Student: The target is the HicB-like antitoxin of toxin-antitoxin system domain-containing protein from Ferroplasma sp. Type II: MRFTVVLEKDEDNIYVATVPALPGCISDGRTVEEAMSNIKEAIQGYIDDMKSDGEPIPHDIDIIGNVELNA

The starting nanobody, numbered sequentially along its chain, is: QVQLQESGGGLVQAGGSLRLSCAVSGITVSEAYMYWYRQAPGKQRELVAIITRYGHKRYADSAKGRFTISRDNTKNTVYLQMDNLKPEDTAVYYCNALDKGAHYWGQGTQVTVSS

Folding the sequences together gives this model.
Amino acid sequence: MRFTVVLEKDEDNIYVATVPALPGCISDGRTVEEAMSNIKEAIQGYIDDMKSDGEPIPHDIDIIGNVELNA
Amino acid sequence: QVQLQESGGGLVQAGGSLRLSCAVSGITVSEAYMYWYRQAPGKQRELVAIITRYGHKRYADSAKGRFTISRDNTKNTVYLQMDNLKPEDTAVYYCNALDKGAHYWGQGTQVTVSS
Repeated sequence: MRFTVVLEKDEDNIYVATVPALPGCISDGRTVEEAMSNIKEAIQGYIDDMKSDGEPIPHDIDIIGNVELNA
Repeated sequence: QVQLQESGGGLVQAGGSLRLSCAVSGITVSEAYMYWYRQAPGKQRELVAIITRYGHKRYADSAKGRFTISRDNTKNTVYLQMDNLKPEDTAVYYCNALDKGAHYWGQGTQVTVSS
């Protein structure tokens, strides 16, 4: 099972990880490795909670694209 | 033993304010991911707000600009300040902690907003 993770670094050099397919699934870390490890834990907890409630597991996003503009 | 105890719910007129508290024992709130969820009758539980271990805050679209999550590390307590309340905010509000891969839930506190 796969979920796409989006990482953003804030002005304090903290990485914040979110999961587009799982609203409210978030983690942070001082490194990419820490944030990714923490989001994996958060995803597992999120999915376990959904299963216990009998909810279907959301499908991950299909495509990520990048668009470059000349500014 | 981990316990989360919500308080501060009640009946309030539309446009009013409430402050929810979540007193936590058995884990340290600054080392956990702390959540507020809500569930109205017949509806799925929905995320309201998050505060991460390093203090980042995120809100559901329905809560942005009206609700504020915060924590007091010396009291090991998480808060949800709810302003400009609307009838659609009526729900049971739950505190939730993610700590070391485990989720812990409070019993919930009822918030009822009358028009």

Tutor: All the structures and outcomes here are a model's predictions, unverified by experiment.

Student: What does the first trial, Y54D/R58Y in the binder's CDR2, do?

Tutor: It ranks worse than the starting design. Neither version can be placed reliably on the target, so contacts cannot explain the difference. The starting design remains the parent, the best so far and the basis for the next change.

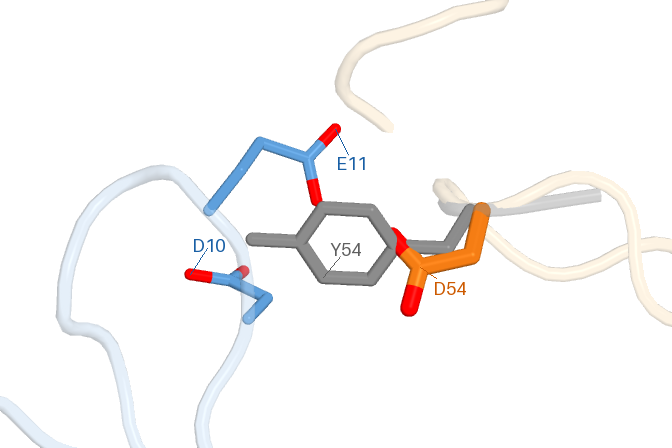
Y54D near target Asp10 and Glu11, with the old binder laid onto the new pose, the old side chain gray, the new one orange and target residues blue. In every panel, a dashed line is a polar contact in that particular model; the text counts only contacts that most of the models share.

Student: What about R58W alone?

Tutor: That is a predicted gain, and it becomes the parent. The binder now takes a defined position, with Trp58 lying against the target's Pro23, Gly24 and Ile26. A broad, rigid ring probably suits this largely nonpolar patch better than a flexible, charged arginine.

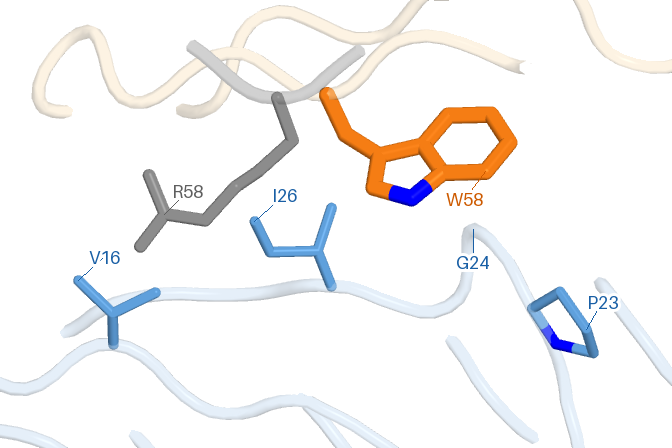
R58W with target Val16, Pro23, Gly24 and Ile26.

Student: And Y33I/Y54S, in CDR1 and CDR2?

Tutor: The pair comes out behind in the prediction, and the docking becomes uncertain. In the parent, Tyr33 touches target Ser27 and hydrogen-bonds to Asp28 and Asn38. Tyr54 covers target Ile14 and Asp28 through Arg30, and hydrogen-bonds to Glu34. Isoleucine has no polar group and serine has little reach, so either could be responsible.

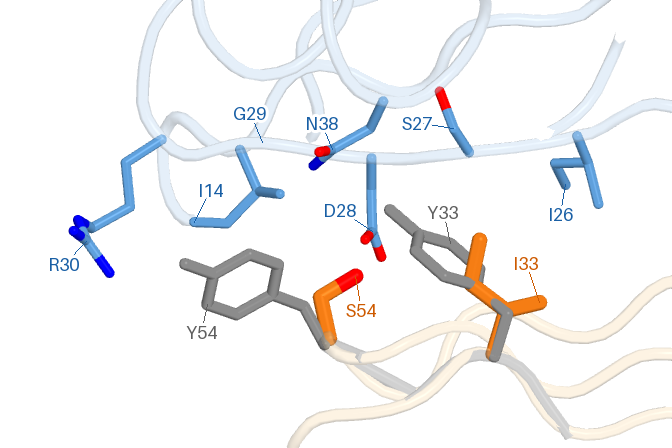
Y33I/Y54S laid onto the parent's pose, with target Ile14, Ile26 through Arg30, and Asn38.

Student: How does R53K/H103Q fare?

Tutor: It ranks better, and both changes are carried forward. In CDR2, Lys53 keeps arginine's hydrogen bond to target Asn38 but gives up its salt bridge with Glu41. In CDR3, His103 rested against target Gly45, whereas Gln103 hydrogen-bonds to that residue's backbone. The new bond may help, but the pair doesn't reveal which change matters.

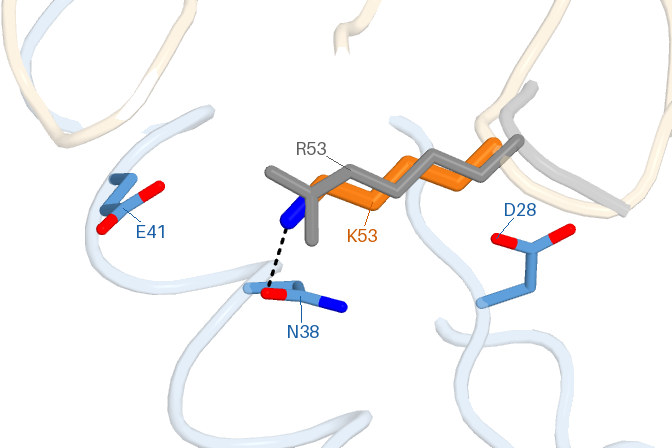
R53K with target Asp28, Asn38 and Glu41.

Student: What happens with Y54R/L98V?

Tutor: There is a large predicted loss, with no dependable binding position left. Arginine replaces the ring lying across target Ile14 and Arg30, and could be repelled by the latter. In CDR3, valine shortens the leucine that touches target Glu41. Both changes plausibly contribute.

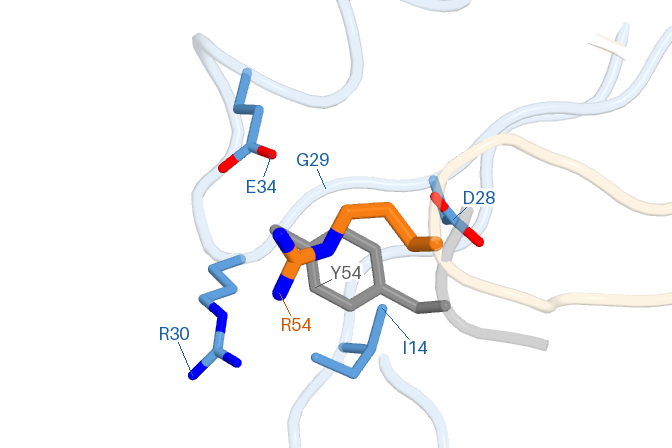
Y54R with target Ile14, Asp28, Gly29, Arg30 and Glu34.

Student: What does K53N do?

Tutor: It is predicted to weaken binding. Lys53 hydrogen-bonds to target Asn38, but the shorter asparagine only grazes Asn38 and Asp28. Length probably matters here, as may a positive charge beside so many acidic target residues.

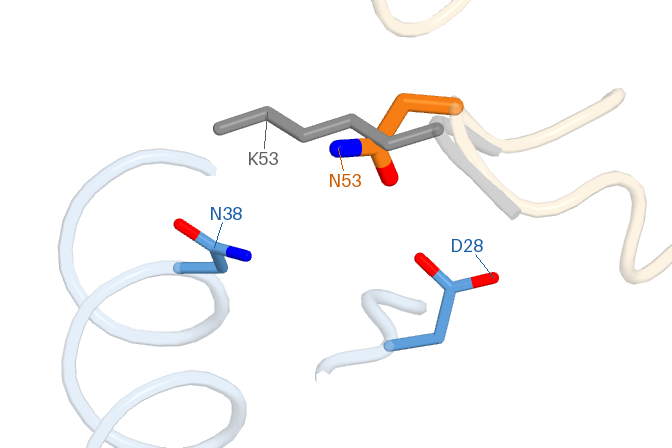
K53N with target Asp28 and Asn38.

Student: And Y54H?

Tutor: It ranks worse. Histidine still touches target Ile14, Asp28 and Arg30 and keeps the backbone hydrogen bond to Asp28, but it loses Gly29 and Glu34. Elsewhere, the binder's Tyr33 loses its bond to Asn38, Leu47 leaves Gly24, and Thr52 no longer nestles against Asp28. The smaller ring seems unable to span the site as tyrosine and its hydroxyl do.

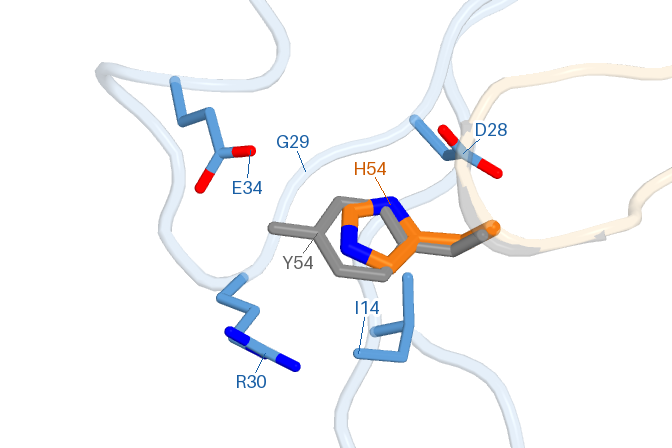
Y54H with target Ile14, Asp28, Gly29, Arg30 and Glu34.

Student: What about G101H in CDR3?

Tutor: The result is a predicted loss. Like glycine, histidine only brushes target Glu41, while the binder's Leu47 loses contact with Gly24 and Lys53 loses its bond to Asn38. The added bulk gains nothing and may disturb a loop shape that glycine allows.

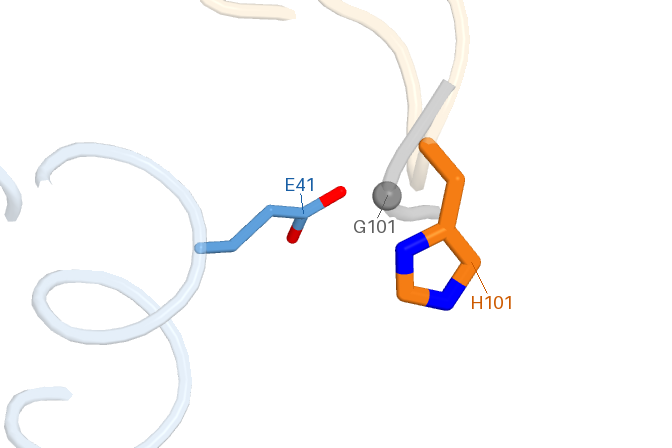
G101H with target Glu41.

Student: How does H56L in CDR2 turn out?

Tutor: It comes out far behind in the prediction, and the model can no longer settle the complex. His56 hydrogen-bonds to target Asp10 and Asp28 while resting on Ile14 and Val16. Leucine could offer nonpolar contact but nothing to the aspartates, which likely explains the drop.

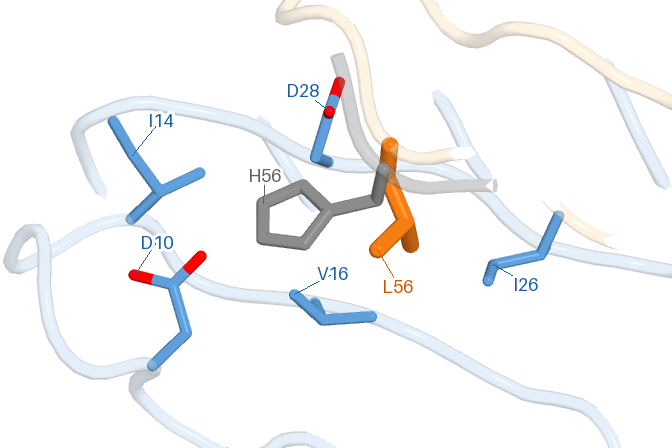
H56L with target Asp10, Ile14, Val16, Ile26 and Asp28.

Student: What does L98V do on its own?

Tutor: It ranks worse. Leu98 reaches target Glu41, whereas valine makes no lasting contact. The binder also loses the bonds from Tyr33 to Asn38 and from Gln103 to Gly45, along with Leu47's contact with Gly24. Leucine's reach may help seat the whole binder. The loss is smaller than with Y54R/L98V, suggesting that Arg54 did harm of its own.

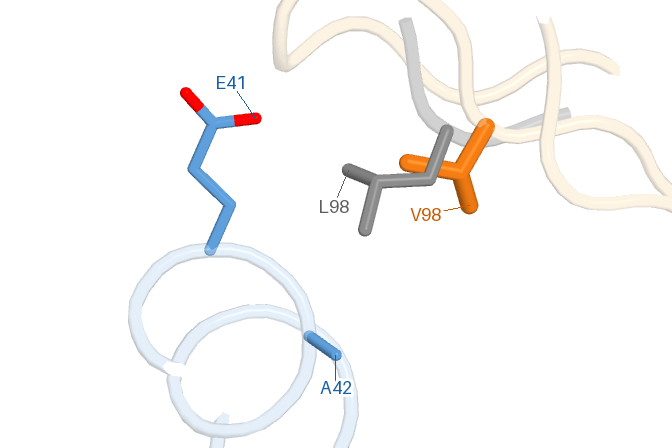
L98V with target Glu41 and Ala42.

Student: And K53R/L98E?

Tutor: Together they are predicted to weaken binding. Arg53 trades lysine's bond to target Asn38 for a salt bridge with Glu34, while Glu98 has no stable partner. The binder's Tyr33 also leaves Asn38, and Tyr37 loses its bond to Asp49. Repulsion between Glu98 and target Glu41 is a plausible cause, though this trial doesn't isolate it.

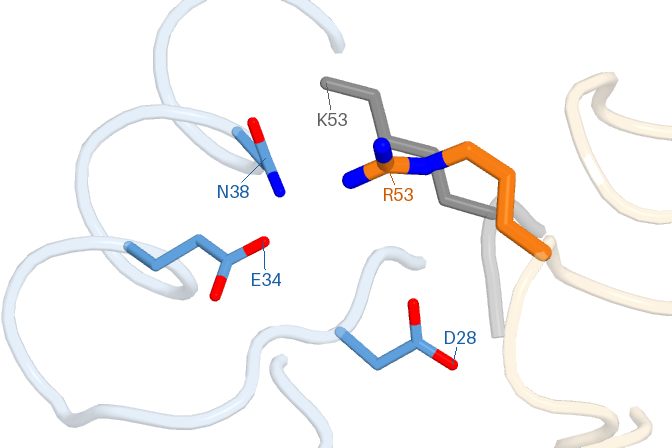
K53R with target Asp28, Glu34 and Asn38.

Student: What comes of H56N/L98I?

Tutor: A large predicted loss, with the binder's placement unresolved. Asparagine can hydrogen-bond, but it lacks the ring that His56 sets between target Asp10 and Asp28 and against Ile14 and Val16. Isoleucine branches closer to the backbone than leucine and may meet Glu41 poorly. Their separate effects are unknown.

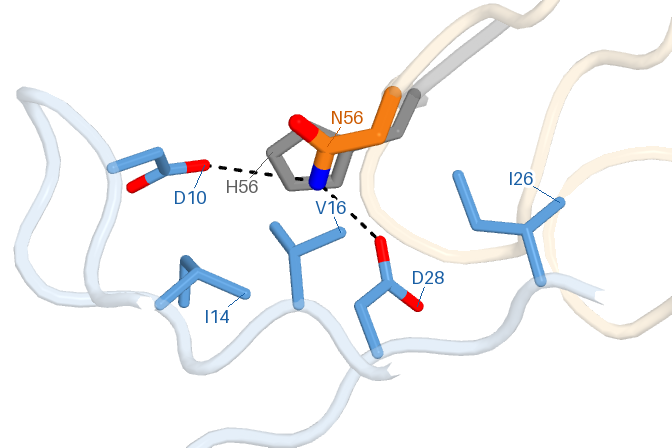
H56N with target Asp10, Ile14, Val16, Ile26 and Asp28.

Student: What about T52M in CDR2?

Tutor: It ranks far worse and yields no trustworthy docking. Thr52 fits against the target strand from Ile26 to Asp28 and hydrogen-bonds to Asp28. Methionine lacks the hydroxyl and is probably too long for the space.

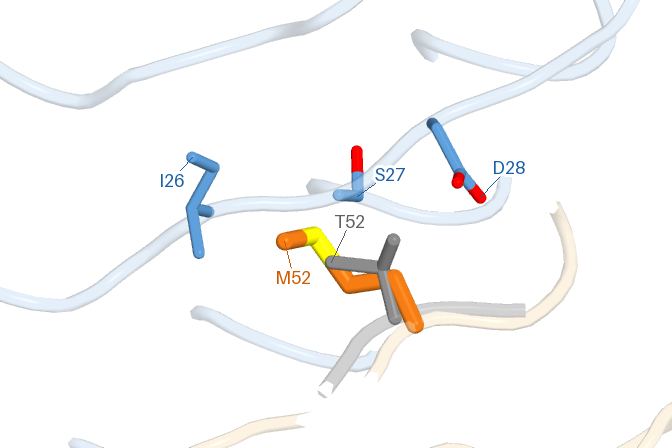
T52M with target Ile26, Ser27 and Asp28.

Student: How does Y33Q fare?

Tutor: It brings a large predicted gain and becomes the parent. Tyr33 hydrogen-bonded to target Asp28 and Asn38. Gln33 instead bonds to Ser27 and the backbone of Ile26, staying snug against Ser27. Its slim amide can both donate and accept hydrogen bonds, which may suit the strand's edge better.

The binder's Lys53 also switches from Asn38 to a salt bridge with Glu34, while Ile50 loses contact with Gly24 and Gln103 loses its bond to Gly45. The benefit may therefore reflect the overall fit as well.

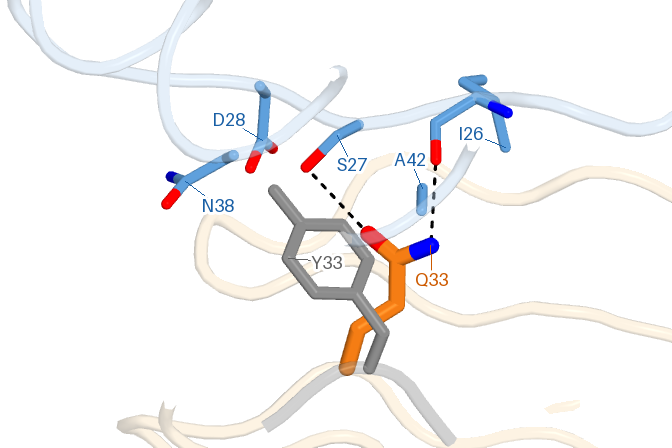
Y33Q with target Ile26, Ser27, Asp28, Asn38 and Ala42.

Student: And E31D in CDR1?

Tutor: It ranks about the same, so the parent stays. Neither acidic side chain engages the target consistently, which is probably why shortening it matters little.

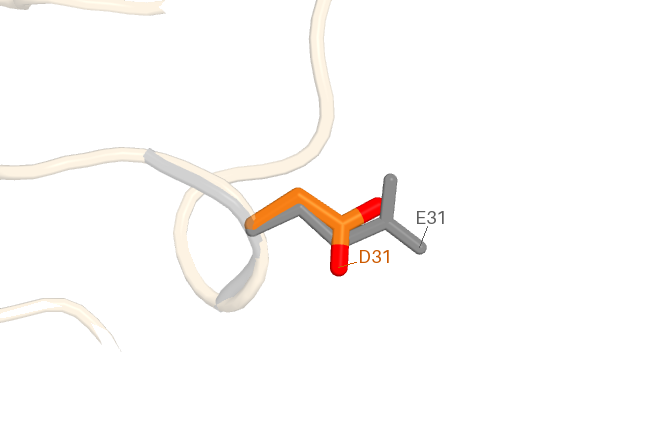
E31D, with no target residue close enough to draw.

Student: What does A102T in CDR3 do?

Tutor: The prediction is essentially unchanged, and the change is not kept. Neither alanine nor threonine holds a contact with the target. The binder's Ile50 regains its contact with Gly24, without an evident benefit.

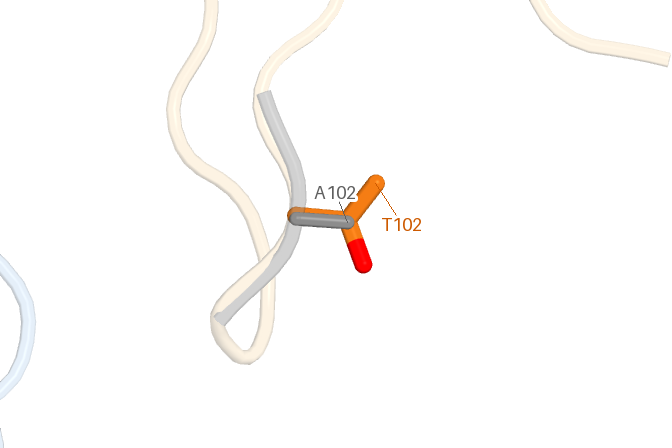
A102T, with no target residue close enough to draw.

Student: What about S30T/K57T?

Tutor: It comes out level with the parent, which is retained. Position 30 in CDR1 and position 57 in CDR2 have no persistent target partner before or after. Even within a binding loop, a side chain may contribute little to the interface.

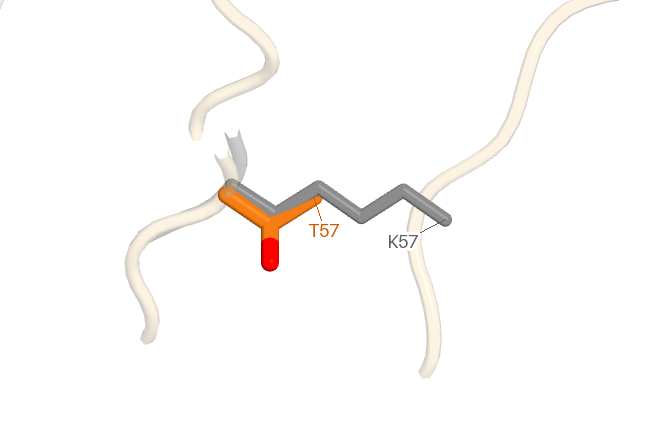
K57T, with no target residue close enough to draw.

Student: And W58I?

Tutor: That is a predicted loss, so Trp58 stays. Tryptophan covers target Gly24 and Ile26, while isoleucine touches only Ile26. Being nonpolar is apparently not enough, and the ring's breadth seems to count.

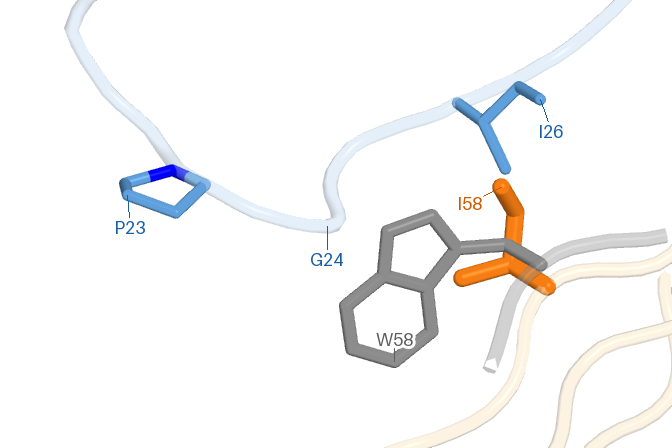
W58I with target Pro23, Gly24 and Ile26.

Student: Which design is best overall?

Tutor: The one carrying Y33Q/R53K/R58W/H103Q, which ranks far better than the start and has a confidently predicted interface: QVQLQESGGGLVQAGGSLRLSCAVSGITVSEAQMYWYRQAPGKQRELVAIITKYGHKWYADSAKGRFTISRDNTKNTVYLQMDNLKPEDTAVYYCNALDKGAQYWGQGTQVTVSS

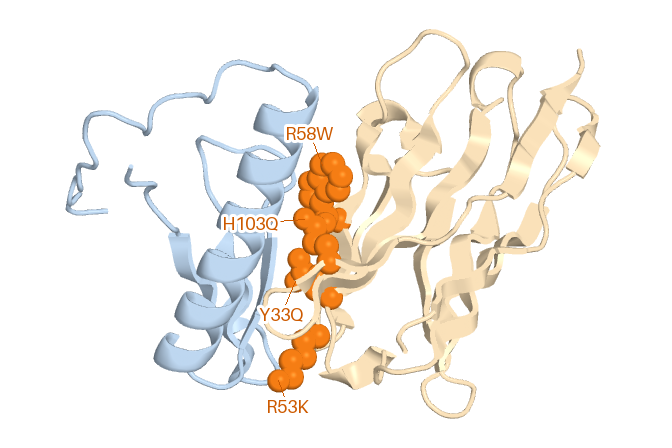
The final complex, with the target pale blue, the binder pale orange and side chains that differ from the start as orange spheres.

Student: What does this target want from a binder?

Tutor: The predictions favor a close fit along the target's strand from Ile26 to Gly29, made mostly by CDR2. On the binder, they favor a small hydroxyl-bearing threonine at 52 for Asp28, a tyrosine at 54 stretching from Ile14 to Glu34, and a histidine at 56 that joins Asp10 and Asp28 while covering Ile14 and Val16. Position 58 suits a broad tryptophan over Gly24 and Ile26, and position 33 a glutamine bonding to Ser27 and the Ile26 backbone.

Around that core, the modelled interface uses a long, positive side chain at binder position 53 for Glu34, Leu98 against Glu41 and Ala42, and Gly101, whose backbone bonds to Glu41. In the framework, Tyr37 and Arg45 engage target Asp49 and Gln44 bonds to the Asp53 backbone, though no trial varies them.

The predictions argue against extra bulk at 52 or 101, shorter side chains at 53, 54, 58 or 98, and a purely nonpolar residue at 56. An acid at 98 is also suspect. The conservative or small substitutions tried at 30, 31, 57 and 102 make little predicted difference.